Reshaping a minibinder against an EfeO-type cupredoxin-like protein

The starting design is a helical minibinder of 63 residues, seated against the surface loops of an EfeO-type cupredoxin-like domain-containing protein from Corynebacterium. All structures and binding effects described here are predicted by computation, and none is measured in a laboratory.

Target sequence: MTGTESAGPRPGRTAAVLLGAAALVTGFTGCSPDQDGNRDGNQTRITVRNVAFAPEDVTVPAGTDVGWYYEDGGTFHDILIEELGVDAGFRREGDWHYTFDIPGTYRVTCSIHPTMTGTVTVT

Starting binder: SKRRELRKKLKLLRKYIPDKDIKAIEKMSDDKYAIKILKKFKKAMKEDKEVQKIIDKAIKVLQ

Folding the sequences together gives this model.
Amino acid sequence: MTGTESAGPRPGRTAAVLLGAAALVTGFTGCSPDQDGNRDGNQTRITVRNVAFAPEDVTVPAGTDVGWYYEDGGTFHDILIEELGVDAGFRREGDWHYTFDIPGTYRVTCSIHPTMTGTVTVT
Amino acid sequence: SKRRELRKKLKLLRKYIPDKDIKAIEKMSDDKYAIKILKKFKKAMKEDKEVQKIIDKAIKVLQ
């Protein structure tokens, strides 16, 4: 994530930086890509649509609640994470949540649609 | 054949289970895996006794 307050030294052109870290824009661009949760903004959202996970790959800190939200017209999908023994069961609507506590990269699949894969990387 | 009989039972399920799911089951060449998936559907459809009967018949074709 872009914590702009920890300004690292950069070769070249640093002169303009008098540490005007206060300068510009301090607040502008660097939204975390994994901040699209719906609940109080503290959750990562994955949409189940078009026989796919969207986004297919996410990176979240340990302790993050990840929610899968079904928007695939009633098509059934499960959410399998074999490395954790997790199986959401077949669902066709609504949402399903899991909190990832242990760092690692986890493959997420659907047992009935073999092209439907993704990853959750937990830091 | 076993697969023709399976498709007949799956055709009956199209009133209740979306076509993308039915087609995925029809493409499964591993009978044991197809039974596993049908059992997961039976659990997901536990409130619909007619669907469960049809799923049971489909499983029986594969056994």

The binder's second and third helices supply most of the contacts. Its A24, I25, M28, I37 and F41 gather around the target's I112, while I37, K40 and F41 cover the target's F90, and F41 and M45 meet F76. Binder P18 lies along target residues G74 to F76, with K20 nearby against the target's V51.

Polar contacts border this hydrophobic patch. Binder D21 hydrogen bonds to the target's H113 and to the backbone of F76, binder Y33 bonds to the backbone of S111, and binder K40 forms salt bridges with D78 and D87. Each trial makes one or more swaps in the reference, meaning the best design so far, and is judged against it.

Trial 1. For the binder in complex with the target, K20L is predicted to be a strongly affinity-reducing change. The lysine in the second helix touches the target's V51, whereas leucine finds no lasting partner. Its neighbours shift too: binder D19 gains a hydrogen bond to the target's T75, but P18 leaves T75 and F76, and D21 leaves T75. The damage may come from this rearrangement, since the lysine's own modest contact hardly explains so large a drop. The starting design remains the reference.

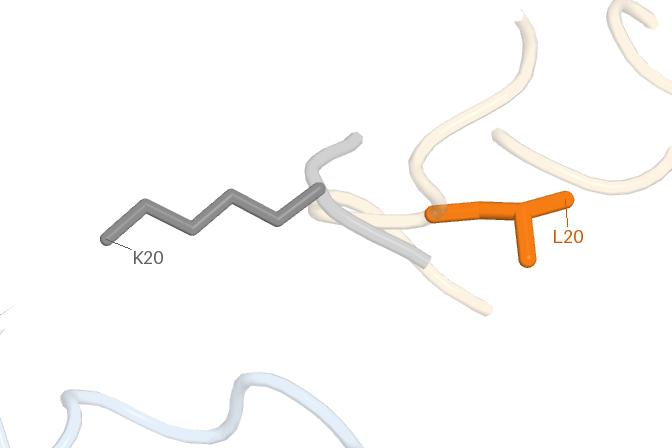
K20L, with the old binder laid onto the new pose and no target residue near enough to draw; close-ups show the old side chain in gray, the new in orange and target residues in blue. Each close-up shows one of several predicted models, with close polar atoms joined by dashes; the text counts only contacts that most of the models share.

Trial 2. Against the target, the I37L form is predicted to perform worse than the reference. Isoleucine in the third helix touches the target's F90, S111 and I112. Leucine keeps S111 and I112 but loses F90, and binder D21 slips off I112. The two side chains are the same size but branch at different carbons, so shape probably matters here as well as hydrophobicity. I37 stays.

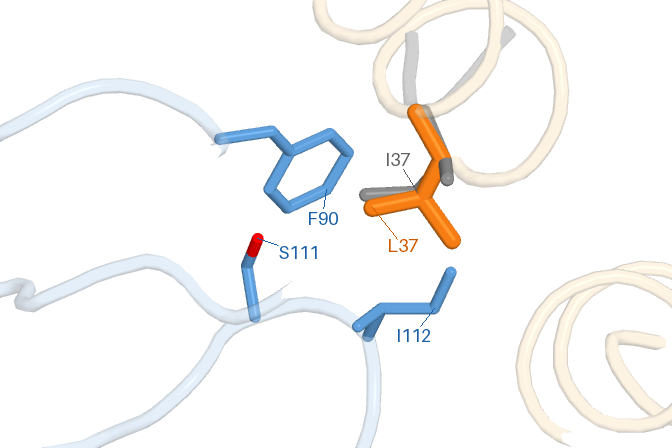
I37L beside the target's F90, S111 and I112.

Trial 3. In the F41L variant, the binder's predicted hold on the target is stronger. Leucine, also in the third helix, gives up the phenylalanine's contact with the target's I112 but keeps F76 and F90. Meanwhile binder K40 settles against D78 and G89, and binder A44 reaches F76. A smaller hydrophobic side chain plausibly lets the whole helix sit more snugly. F41L becomes the reference.

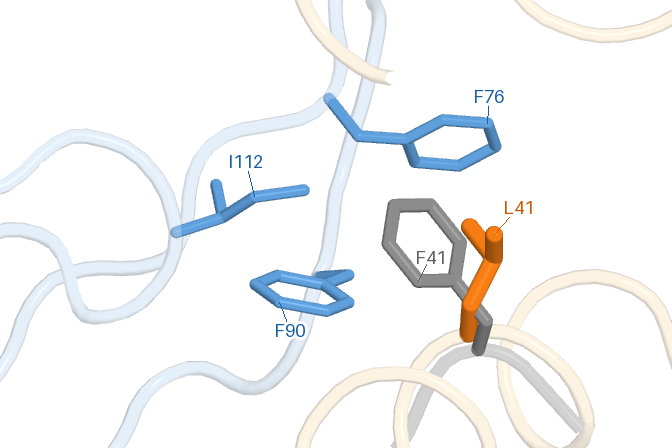
F41L among the target's F76, F90 and I112.

Trial 4. The I17M variant brings no predicted gain or loss, and is set aside. Isoleucine in this binder loop only grazes the target's F76, while the longer, more flexible methionine rests against it. The backbone of binder K20 also gains a hydrogen bond to the target's H113, but binder A44 loses F76. These changes may simply offset one another.

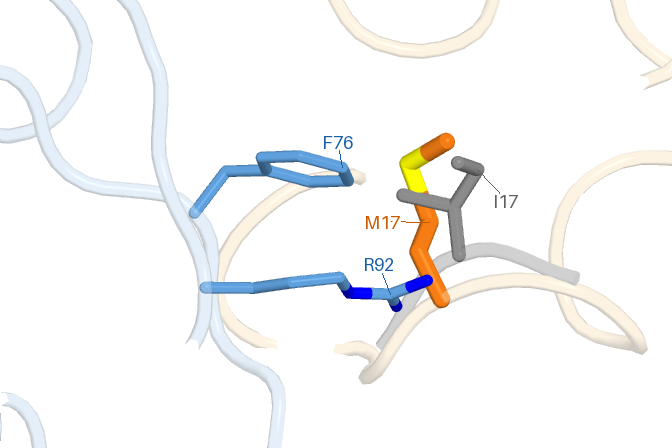
I17M near the target's F76 and R92.

Trial 5. Predicted binding to the target under A24S is preserved. Serine keeps the alanine's contact between the second helix and the target's I112, and adds a hydrogen bond to that residue's backbone. A hydroxyl must give up bonds with water to make such a bond, which could explain the lack of a net benefit. The reference keeps A24.

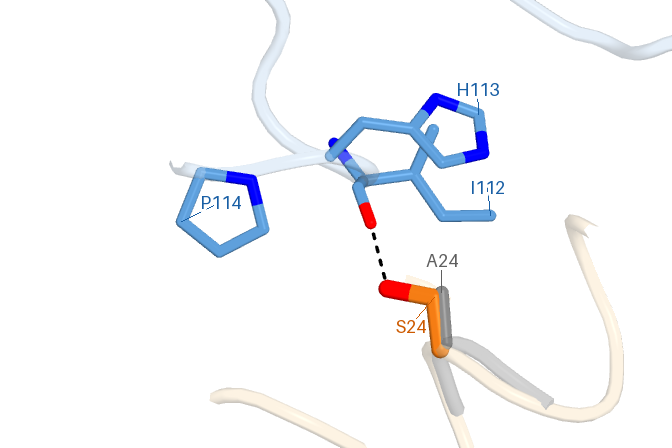
A24S beside the target's I112, H113 and P114.

Trial 6. In terms of predicted binding, P18Y is a large step backward from the reference. Proline, in the loop before the second helix, fits against the target's G74 and T75. Tyrosine trades T75 for G73 and hydrogen bonds to the G73 backbone. Elsewhere, binder Y33 moves against S111, while K40 loses its close fit with D78 and G89. A likely reading is that the compact, rigid proline shapes the loop to suit this stretch of the target, and a bulky ring cannot do the same. P18 stays.

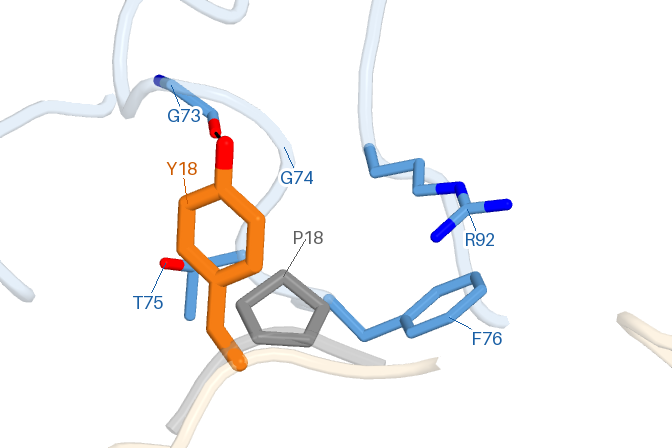
P18Y with the target's G73, G74, T75, F76 and R92.

Trial 7. L41Q is predicted to be a severely affinity-reducing change for the complex. Leucine lies against the target's F76 and F90, but with glutamine the binder cannot be placed reliably, so there are no new contacts to interpret. A polar amide is presumably a poor match for the aromatic surface that both leucine and phenylalanine can cover. L41 is retained.

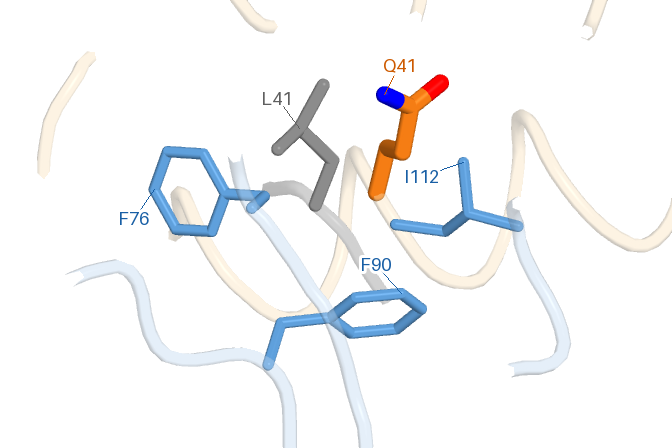
L41Q with the target's F76, F90 and I112.

Trial 8. The K40S+M45L form is predicted to perform far worse against the target than the reference. Serine at 40 still touches the target's F90, but loses the salt bridges to D78 and D87 and the lysine's snug fit against D78 and G89. Leucine at 45, in the loop after the third helix, touches F76 as methionine does. Binder A44 leaves F76, and Y33 gains contact with S111. The lost charge pairing is the natural suspect, although the swaps come together and their effects cannot be separated. Neither is kept.

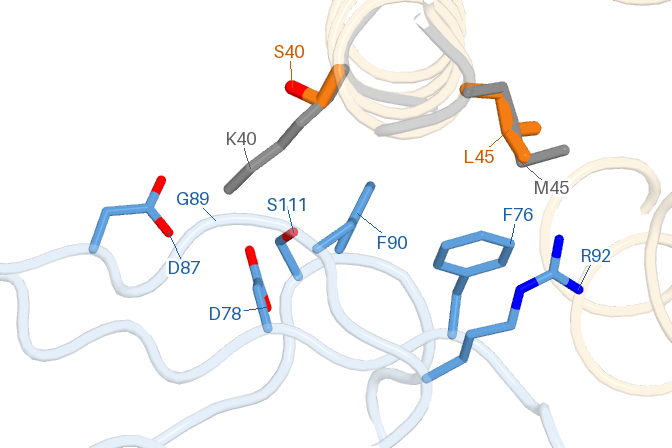
K40S+M45L with the target's F76, D78, D87, G89, F90, R92 and S111.

Trial 9. In the K46P+V51A variant, the binder's hold on the target is computed to be stronger. Position 46 lies in a binder loop, and this V51 is the binder's own, in its fourth helix. Neither position makes sustained contact with the target before or after. Binder Y33 gains contact with the target's S111, but that also happens in trials 6 and 8, so the contacts do not explain the gain. Proline can stiffen a loop and alanine suits a helix, making an effect through the binder's fold possible. The pair enters the reference, with no way to divide the credit.

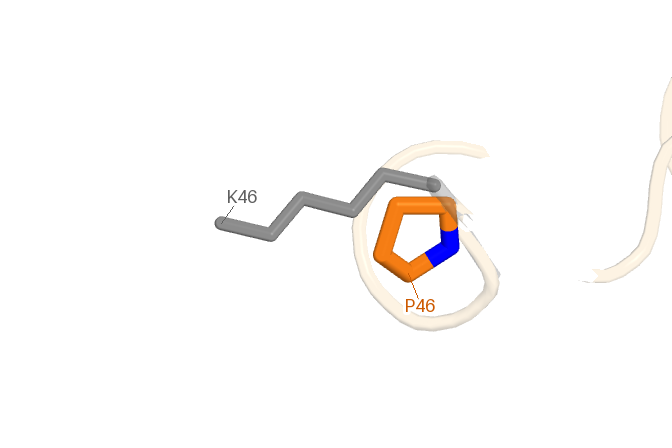
K46P, with no target residue close enough to be drawn.

Trial 10. The K20V variant shows no gain and no loss in predicted binding. In the current reference, the lysine touches the target's V51 and T75 and forms a salt bridge with D72. Valine keeps only T75, which suggests that this salt bridge is worth little. Given that tolerance, the leucine result in trial 1, obtained on an earlier design, cannot be put down simply to the lost charge. K20 stays.

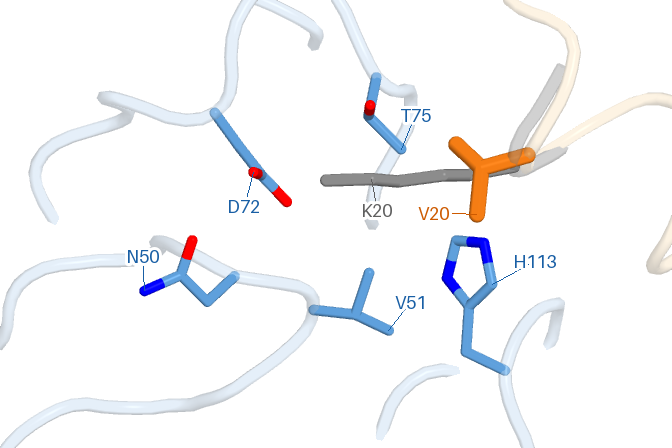
K20V with the target's N50, V51, D72, T75 and H113.

Trial 11. Under D21N, modelled binding to the target is improved. Asparagine in the second helix keeps the aspartate's contacts with the target's T75, F76 and I112, including the hydrogen bond to the F76 backbone. Its side chain no longer bonds to H113, which instead pairs with the backbone of binder K20. That backbone bond brings no net gain in trial 4, so a likelier explanation is that a neutral amide costs less than a charged carboxylate to tuck beside hydrophobic residues. D21N joins the reference.

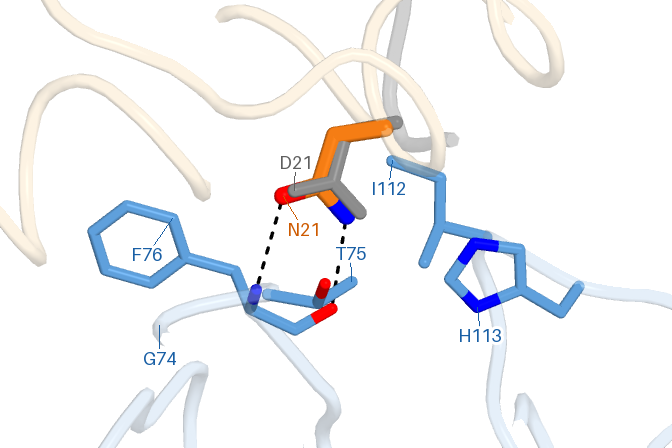
D21N among the target's G74, T75, F76, I112 and H113.

Trial 12. In terms of predicted binding, K20A is neither a gain nor a loss relative to the reference. Alanine gives up the target's V51 and T75 and the salt bridge with D72. Only the hydrogen bond to H113 survives, because it comes from the binder's backbone. The lysine side chain again appears dispensable, but removing it offers no advantage and the reference is unchanged.

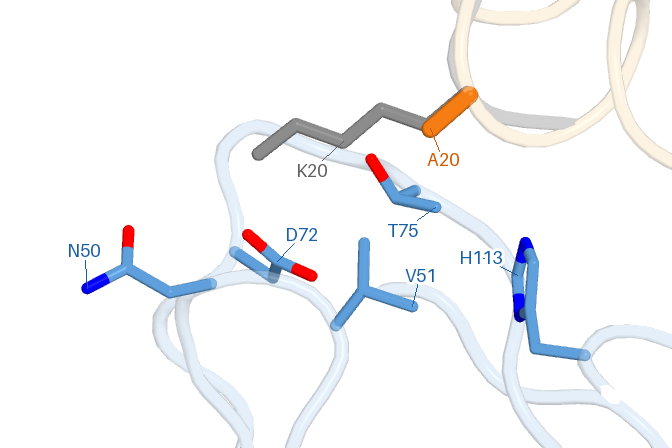
K20A with the target's N50, V51, D72, T75 and H113.

Trial 13. For the bound complex, A24K+Y33Q is predicted to be a sharply affinity-reducing change. Lysine at 24 extends beyond the target's I112 to H113. Glutamine at 33, in the third helix, loses the tyrosine's hydrogen bond to the S111 backbone and only brushes that residue. Further off, the backbone of binder Y16 bonds to the target's R92 and I17 meets F76, while K40 eases away from D78 and G89. Crowding at 24, the lost bond at 33, or both could be responsible. The pair is dropped.

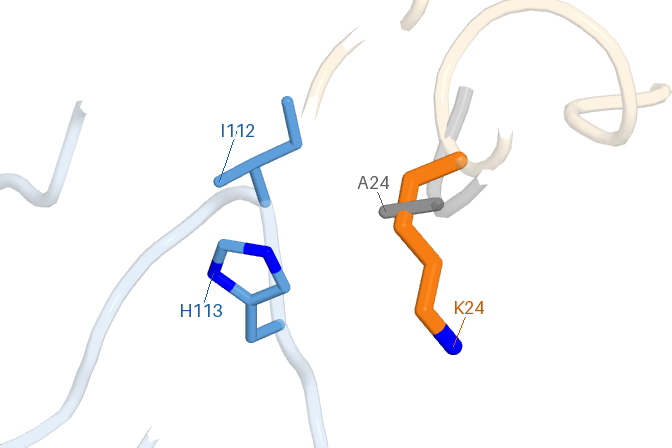
A24K beside the target's I112 and H113.

Trial 14. Against the target, the P18F form is expected to perform worse than the reference. Like tyrosine, phenylalanine touches the target's G73 and G74 and abandons T75, though it has no hydrogen bond to G73. Both aromatic swaps lose ground with the same shift in contacts, supporting the idea that proline's compact shape suits this loop. P18 is retained.

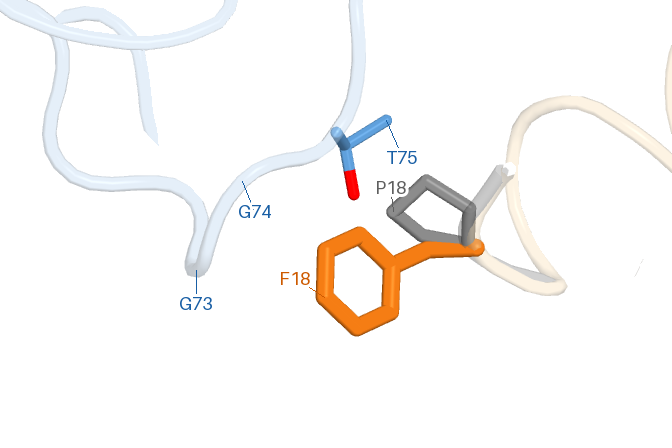
P18F beside the target's G73, G74 and T75.

Trial 15. In the M45V variant, the binder's predicted hold on the target is essentially unchanged. Valine maintains the methionine's contact with the target's F76, and binder P18 picks up F76 and R92. A shorter hydrophobic side chain seems sufficient here, but with no clear benefit the reference keeps M45.

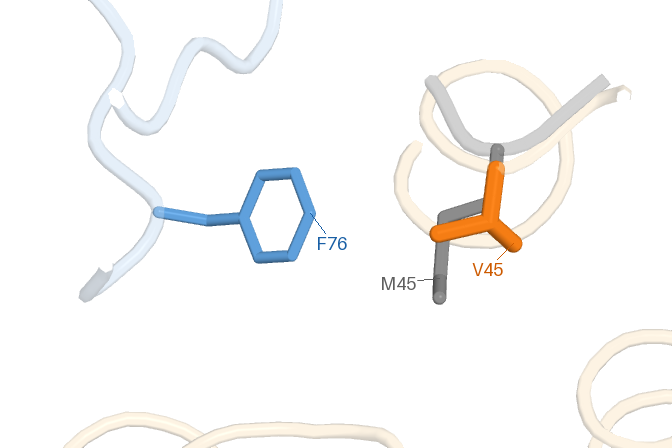
M45V next to the target's F76.

Trial 16. The K20R variant gives no predicted gain or loss. Arginine preserves the contact with the target's V51, the salt bridge to D72 and the backbone bond to H113, losing only T75. Keeping the positive charge thus fares much like removing it with valine or alanine. K20 stays.

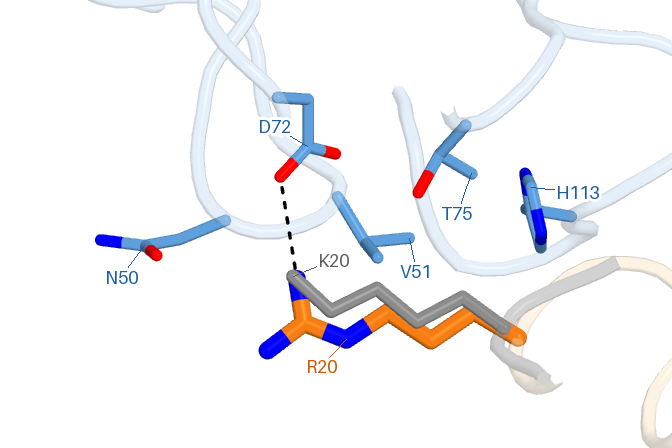
K20R with the target's N50, V51, D72, T75 and H113.

The best design overall is the reference established in trial 11, carrying D21N+F41L+K46P+V51A. It is predicted to bind far better than the starting design, and its interface is modelled with confidence.

Final binder: SKRRELRKKLKLLRKYIPDKNIKAIEKMSDDKYAIKILKKLKKAMPEDKEAQKIIDKAIKVLQ

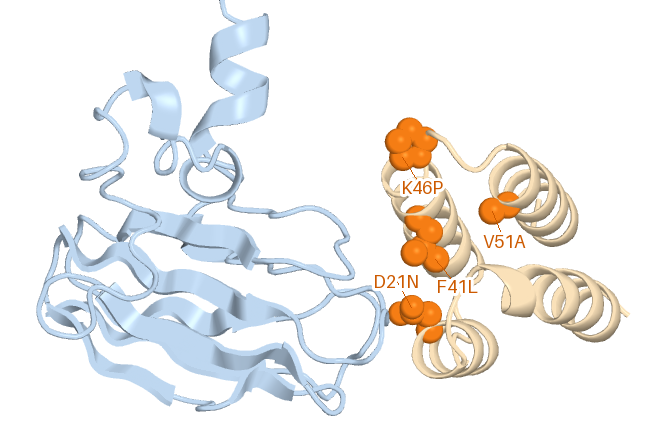
The whole final complex, with the target pale blue, the binder pale orange and the side chains that differ from the start as orange spheres.

The predictions favor a binder that covers the target's F76, F90 and I112 with well-fitted hydrophobic side chains. At binder position 41, leucine is preferred to phenylalanine, and polar glutamine is strongly disfavored. At 37, isoleucine is preferred to leucine. Binder I25, M28, A44 and residue 45 complete the patch, with either methionine or valine serving at 45.

Around that patch, the predictions favor proline over aromatic rings at binder position 18, and neutral asparagine at 21 to bond with the target's F76 backbone. They also support keeping K40 opposite the target's D78 and D87, Y33 at the S111 backbone, and a small residue at 24, where serine matches alanine. The evidence against S40, Q33 and K24, however, comes only from paired swaps. Position 20 accepts lysine, arginine, valine or alanine, although leucine fares badly in the starting design. Away from the interface, binder P46 and A51 are favored as a pair.